# Substitutions in a minibinder against a DUF3223 domain-containing protein

The surface covered by the binder spans a strand and its adjoining loop, a helical region rich in glutamate, and a proline–tyrosine pair near the end of the chain. It belongs to a DUF3223 domain-containing protein from Alphaproteobacteria, of which the sequence here may be a single domain.

Target sequence: MPMGKARRISLTTRSFAKAGDATAFFTAMLNRYNIGDQVSDQDAEDLLALLERHDEYEEKAAGGILGFEVNKPPADVPQFSKKCFWVLKRNGSRIDFSIGHCLKPKPYD

Starting 87-residue minibinder: MSEREELLERMRVMIKYLEEFIRIAREGPLSEDIREAAKILQKKMKGGSVGYVTLLYERSGFPDDEEVREVYEKMMRRFEEWYKALQ

The predicted pose of the binder on its target:
């Protein structure tokens, strides 16, 4: 965590004065959905911009992104949350990602 | 808000952020570390957030709409300008 300065987060859709604001924004977004819901097209734009920060973006986006859903985390990962975001792919597969991983420090922050 | 108006707003917001990214890159010099990370991000955006707006534009049926086309072309020019500023 940077000392003495807030770490700005800039996406192509919006910006946040500090990483905690981005975390709160996407956590609030997640909480508006129930297990099994597809994410709206409007929220999907923000999630795609967020996902571009992910270290494994190529794997997450492989095969083409159709959209996003909210569902249970993978069973093999201990979580205190009951929900997470999933990428919906063109071939019908899906892959999860975490808000926290997407918001890890990047040189361009 | 109409589908047309939503597309225009989306592209104009993206232009705003691309112009800021260009300004930061041109005011440089960026450290090599920051420059390389930004190049990777820019490449991801082509298939990600910028690519998604391109898809919306192409599927919208507005290519005959002069205003929509001009804003889209401006967005793509800014994206290319950012690419060049990172070199």
């Amino acid at each position: 965590m940077p000392m003495g300065k807030a770490r700005r987060i800039s996406l192509t859709t919006r910006s946040f004065a500090k990483a905690g604001d981005a975390t709160a924004f996407f956590t609030a977004m997640l909480n508006r959905y129930n297990i099994g819901d597809q994410v709206s097209d409007q929220d999907a734009e923000d999630l795609l911009a967020l996902l571009e920060r992910h270290d494994e973006y190529e794997e997450k986006a492989a095969g083409g992104i159709l959209g996003f859903e909210v569902n249970k985390p993978p069973a093999d990962v201990p979580q205190f949350s009951k929900k997470c975001f999933w990428v919906l792919k063109r071939n019908g597969s899906r892959i999860d990602f975490s808000i926290g991983h997407c918001l890890k420090p990047k040189p361009y922050d | 808000m109409s589908e047309r108006e939503e597309l225009l707003e989306r592209m104009r917001v993206m232009i705003k952020y691309l112009e800021e990214f260009i300004r930061i890159a041109r005011e440089g010099p960026l450290s090599e570390d920051i420059r390389e990370a930004a190049k990777i991000l820019q490449k991801k955006m082509k298939g990600g957030s910028v690519g998604y707006v391109t898809l919306l534009y192409e599927r919208s049926g507005f290519p005959d709409d002069e205003e929509v086309r001009e804003v889209y072309e401006k967005m793509m020019r800014r994206f290319e300008e950012w690419y060049k500023a990172l070199q």

The binder's first helix lies along target T12 to S15, and its R10 forms a salt bridge with target E45. The second helix covers the region around target E52 and reaches target P107 and Y108. All structures and outcomes are computed rather than measured, reflecting how a predictive model rates each variant's interface. Each variant modifies the incumbent, the best binder so far.

1. L55->D is predicted to be harmful, and the starting design stays. Binder L55, in helix 2, has no stable contact with the target, yet the aspartate variant cannot be placed reliably. Lost contacts do not explain this; a charge at a hydrophobic position may disturb the binder's own fold.

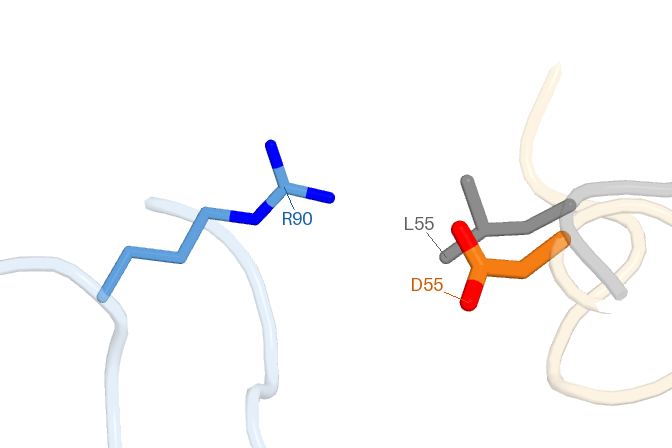
L55->D is overlaid on the earlier design's pose near target R90, with the old side chain gray, the new one orange and the target blue. Each close-up shows one of several predicted models, with close polar atoms joined by dashes; a bond that most other predictions lack is treated as absent in the text.

2. With Y17->M, the modelled interface improves greatly, and the variant becomes the incumbent. The helix 1 tyrosine lies against target T12, T13, R14 and S15 and hydrogen-bonds to the S15 backbone. Methionine gives up that bond and target T13 but reaches target S10, which binder F21 now also meets. A flexible side chain may let the helix settle better along the strand.

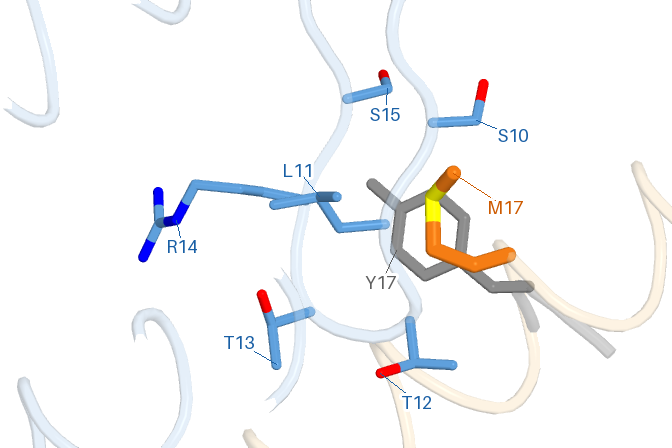
Y17->M is shown beside target S10 through S15.

3. F21->Y scores far below the incumbent. The helix 1 phenylalanine rests against target S10, whereas tyrosine leaves the binding arrangement uncertain. The only addition is a hydroxyl, which may crowd the strand or be buried without a partner.

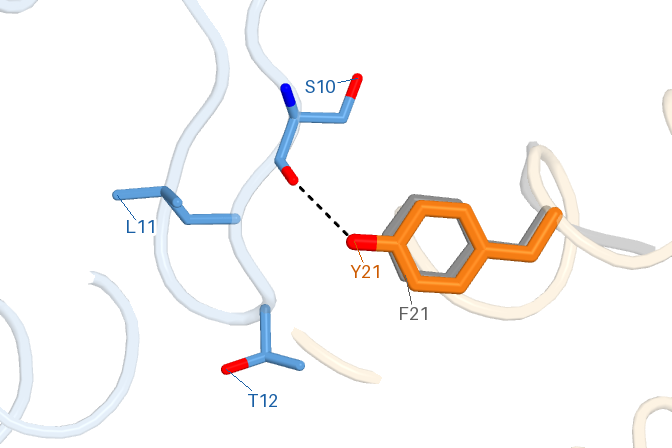
F21->Y is shown with target S10, L11 and T12.

4. M14->I + I34->D + L41->E is predicted to bind much more weakly and is dropped. In the incumbent, binder M14 touches target T12, binder I34 meets target P107, and binder L41 lies against target E52 and Y108. The variant has no dependable placement. A carboxylate beside target E52 is plausibly repelled, but the three effects cannot be separated.

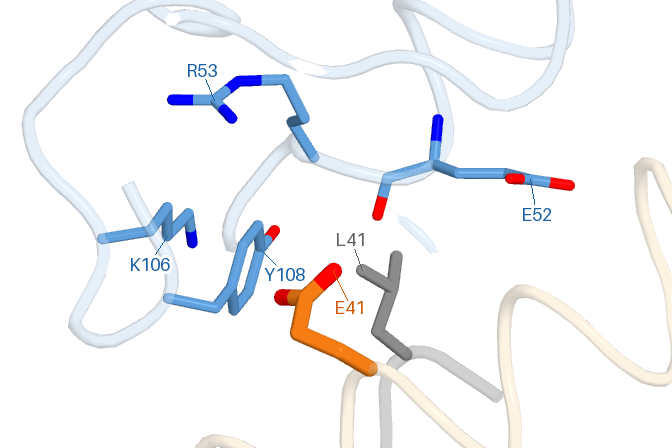
L41->E is shown with target E52, R53, K106 and Y108.

5. V13->A makes the modelled interface deteriorate sharply, so valine stays. This helix 1 residue contacts target T13, and with alanine the model no longer settles on a complex. In this incumbent, that small contact may help hold the helix in place.

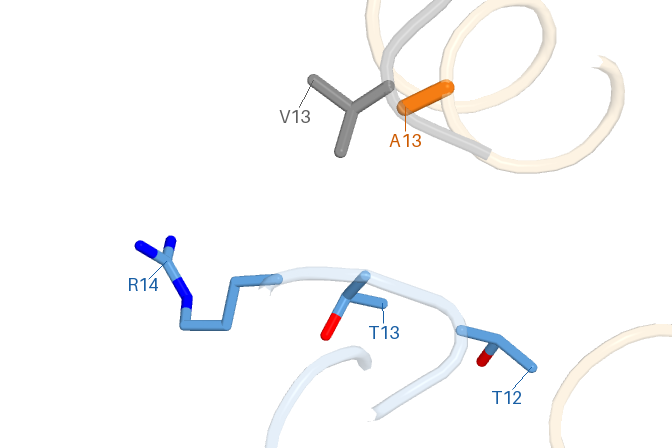
V13->A is shown with target T12, T13 and R14.

6. M14->I + S49->Q + V50->I scores far below the incumbent. Binder S49, in helix 2, hydrogen-bonds to target T12 and E52 and sits against target A49. Binder M14 and, marginally, V50 also touch target T12. The variant's position is unresolved. Glutamine may be too long for the serine's site, although either isoleucine could contribute.

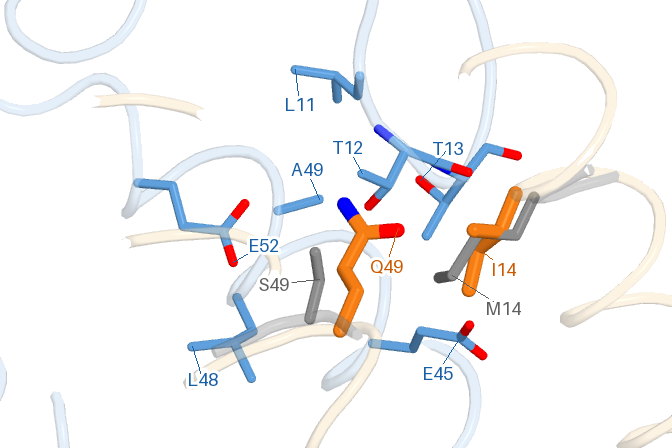
S49->Q and M14->I are overlaid on the earlier design's pose near target T12, A49 and E52.

7. K44->R is predicted to bind much more tightly and is carried forward. The helix 2 lysine lies against target E52 and Y57 and hydrogen-bonds to the E52 backbone. Arginine keeps these contacts, adding a bond to the backbone of target H54 and a salt bridge with target E58. Its longer reach and broad guanidinium group probably let it serve backbone carbonyls and a carboxylate together.

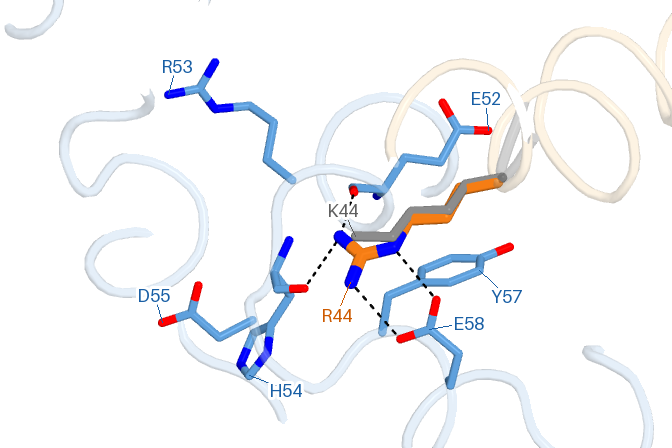
K44->R is shown with target E52, H54, Y57 and E58.

8. A37->L is predicted to be strongly harmful and is not kept. At this helix 2 position both residues contact target P107 and Y108, and binder I34 even gains contact with target Y108. The contacts alone do not account for the loss; leucine may be too bulky for a close approach.

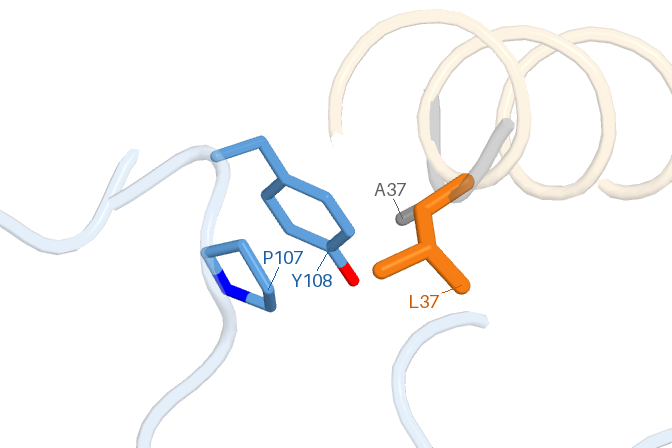
A37->L is shown with target P107 and Y108.

9. Under S49->D, the modelled interface deteriorates severely, and serine is retained. Its hydroxyl links target T12 and E52, whereas the aspartate variant finds no convincing fit. The likely cause is that a hydrogen-bond donor gives way to a negative charge facing a glutamate.

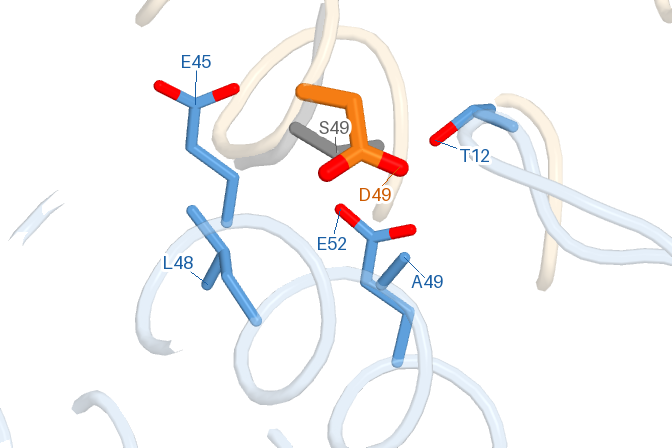
S49->D is overlaid on the earlier design's pose near target T12, A49 and E52.

10. R44->L scores far below the incumbent. Leucine cannot supply arginine's hydrogen bonds to the target backbone or its salt bridge with target E58, and the binder's placement becomes uncertain. Hydrophobic bulk alone appears insufficient here.

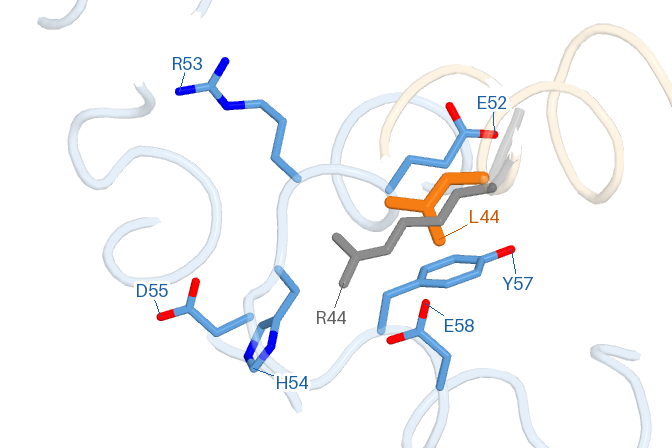
R44->L is overlaid on the earlier design's pose near target E52, H54, Y57 and E58.

11. M17->A + I34->W + S49->V is predicted to bind much more weakly and is set aside. Alanine keeps target T12 but loses target S10. Valine retains the bond from its backbone to target E52 but lacks serine's side-chain bonds. Tryptophan adds target Y108, and binder D33 gains target P107. The losses seem to outweigh these gains, though no single substitution can be blamed.

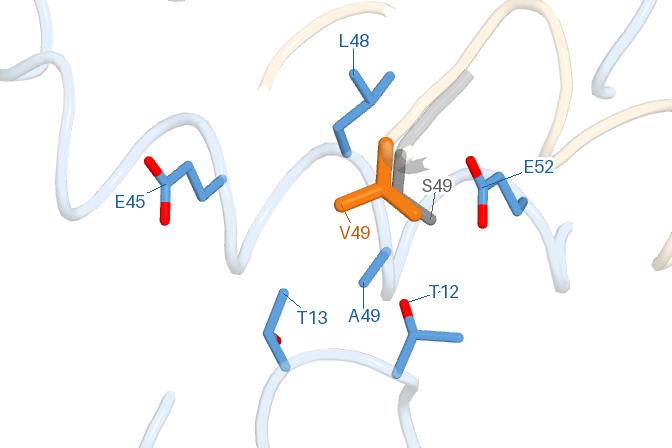
S49->V is shown with target T12, L48, A49 and E52.

12. P63->A is predicted to be harmless but brings no gain, so the incumbent stands. This binder loop position makes no persistent target contact with either residue, which fits the unchanged result.

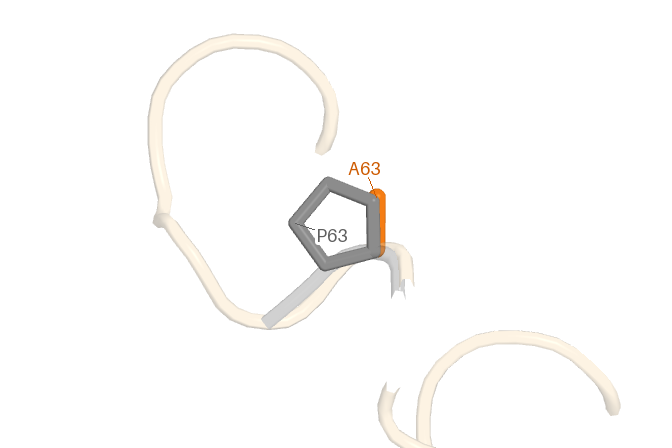
P63->A is shown with no target residue near enough to draw.

13. V13->A, now made in the binder carrying R44, scores about level with the incumbent and is not adopted. Alanine only grazes target T12 and T13, while binder R10 gains target Q42 and binder I34 gains target Y108. Only position 44 distinguishes this design from variant 5, suggesting that firmer anchoring by arginine makes the valine's contact with target T13 dispensable.

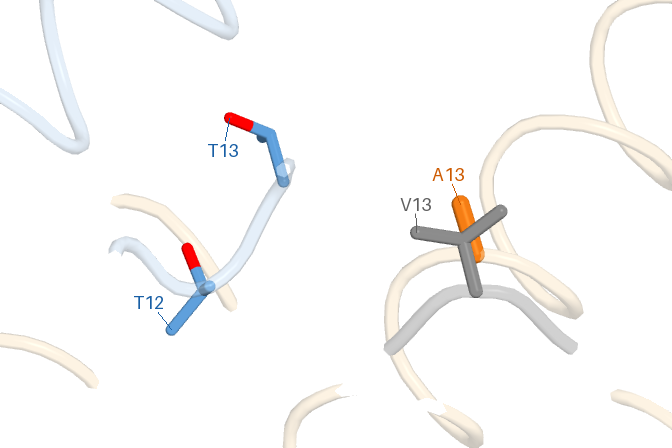
V13->A is shown with target T12 and T13.

14. With D33->E + I34->Q + M45->S, the modelled interface improves, and all three helix 2 substitutions are carried forward. Binder E33 meets target P107 more fully than aspartate does, and binder Q34 preserves contact with that proline. Serine largely withdraws from methionine's contacts with target T12 and E52. In helix 1, binder E20 gains a hydrogen bond to target S10, binder F21 gains target L11 and T12, and binder V13 loses target T13. Less bulk at position 45 may let this helix shift, but no variant isolates that effect.

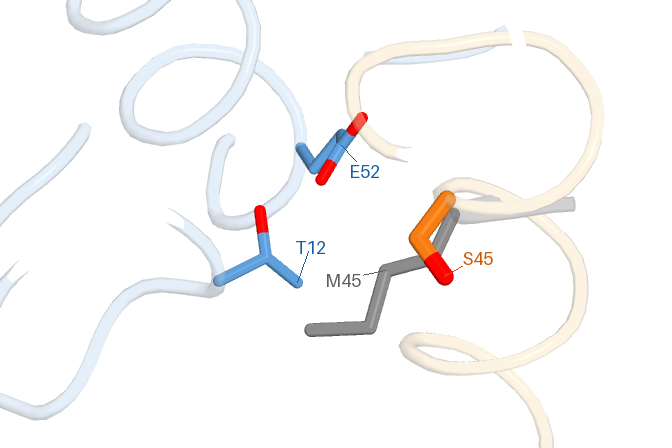
M45->S is shown with target T12 and E52.

15. The reversion R44->K is predicted to bind more weakly, so arginine remains. Lysine preserves the bonds to the backbone of target E52 and H54 and still lies against target E52 and Y57, but the salt bridge with target E58 disappears. This points to the bridge as a source of arginine's advantage.

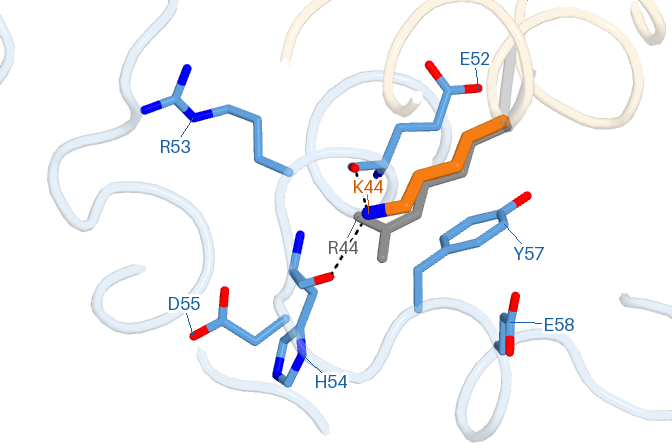
R44->K is shown with target E52, H54, Y57 and E58.

16. A38->G leaves the modelled interface essentially unchanged and is not retained. Both residues merely brush target Y108 from helix 2, so the methyl group seems to contribute little.

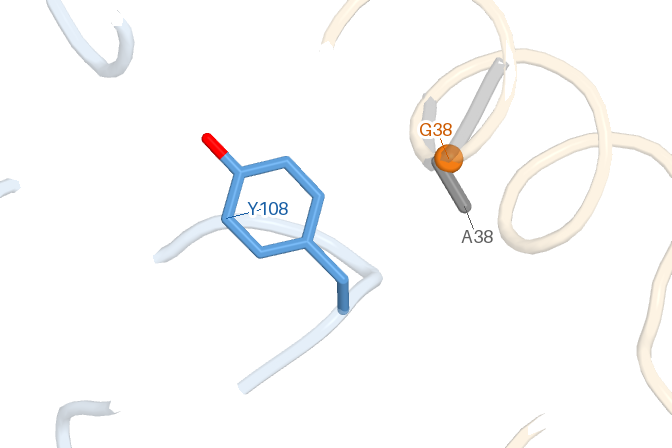
A38->G is shown with target Y108.

The best design is variant 14, which carries Y17->M + D33->E + I34->Q + K44->R + M45->S. It scores far above the start, and its interface is predicted with confidence.

Final sequence: MSEREELLERMRVMIKMLEEFIRIAREGPLSEEQREAAKILQKRSKGGSVGYVTLLYERSGFPDDEEVREVYEKMMRRFEEWYKALQ

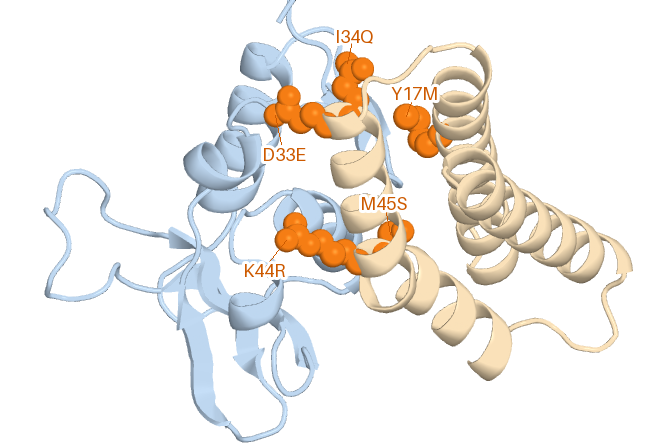
The final complex is shown with the target pale blue, the binder pale orange and side chains that differ from the start as orange spheres.

The predictions favor two polar anchors on binder helix 2. Position 44 does best with arginine, which engages the backbone of target E52 and H54 and the charge of target E58; lysine is poorer and leucine much poorer. Position 49 favors serine, a small donor linking target T12 and E52. Aspartate is strongly disfavored there, while glutamine and valine fare badly in combinations that leave their own roles uncertain.

Along the target strand, the predictions favor methionine over tyrosine at binder position 17 and phenylalanine over tyrosine at 21. In the final model, salt bridges from binder R10 to target E45 and from binder E20 to target R8 flank these contacts, though neither is tested by substitution. Against target P107 and Y108, binder position 37 favors small alanine over leucine, while E33 and Q34 are accommodated together with S45. Binder L41 is best left hydrophobic, on the limited evidence of one combined variant. Binder positions 38 and 63 tolerate the small residues tried, and position 13 tolerates alanine only with R44 present. The changes to avoid are added bulk at binder positions 21 and 37, new negative charge facing target E52, and aspartate in place of binder L55.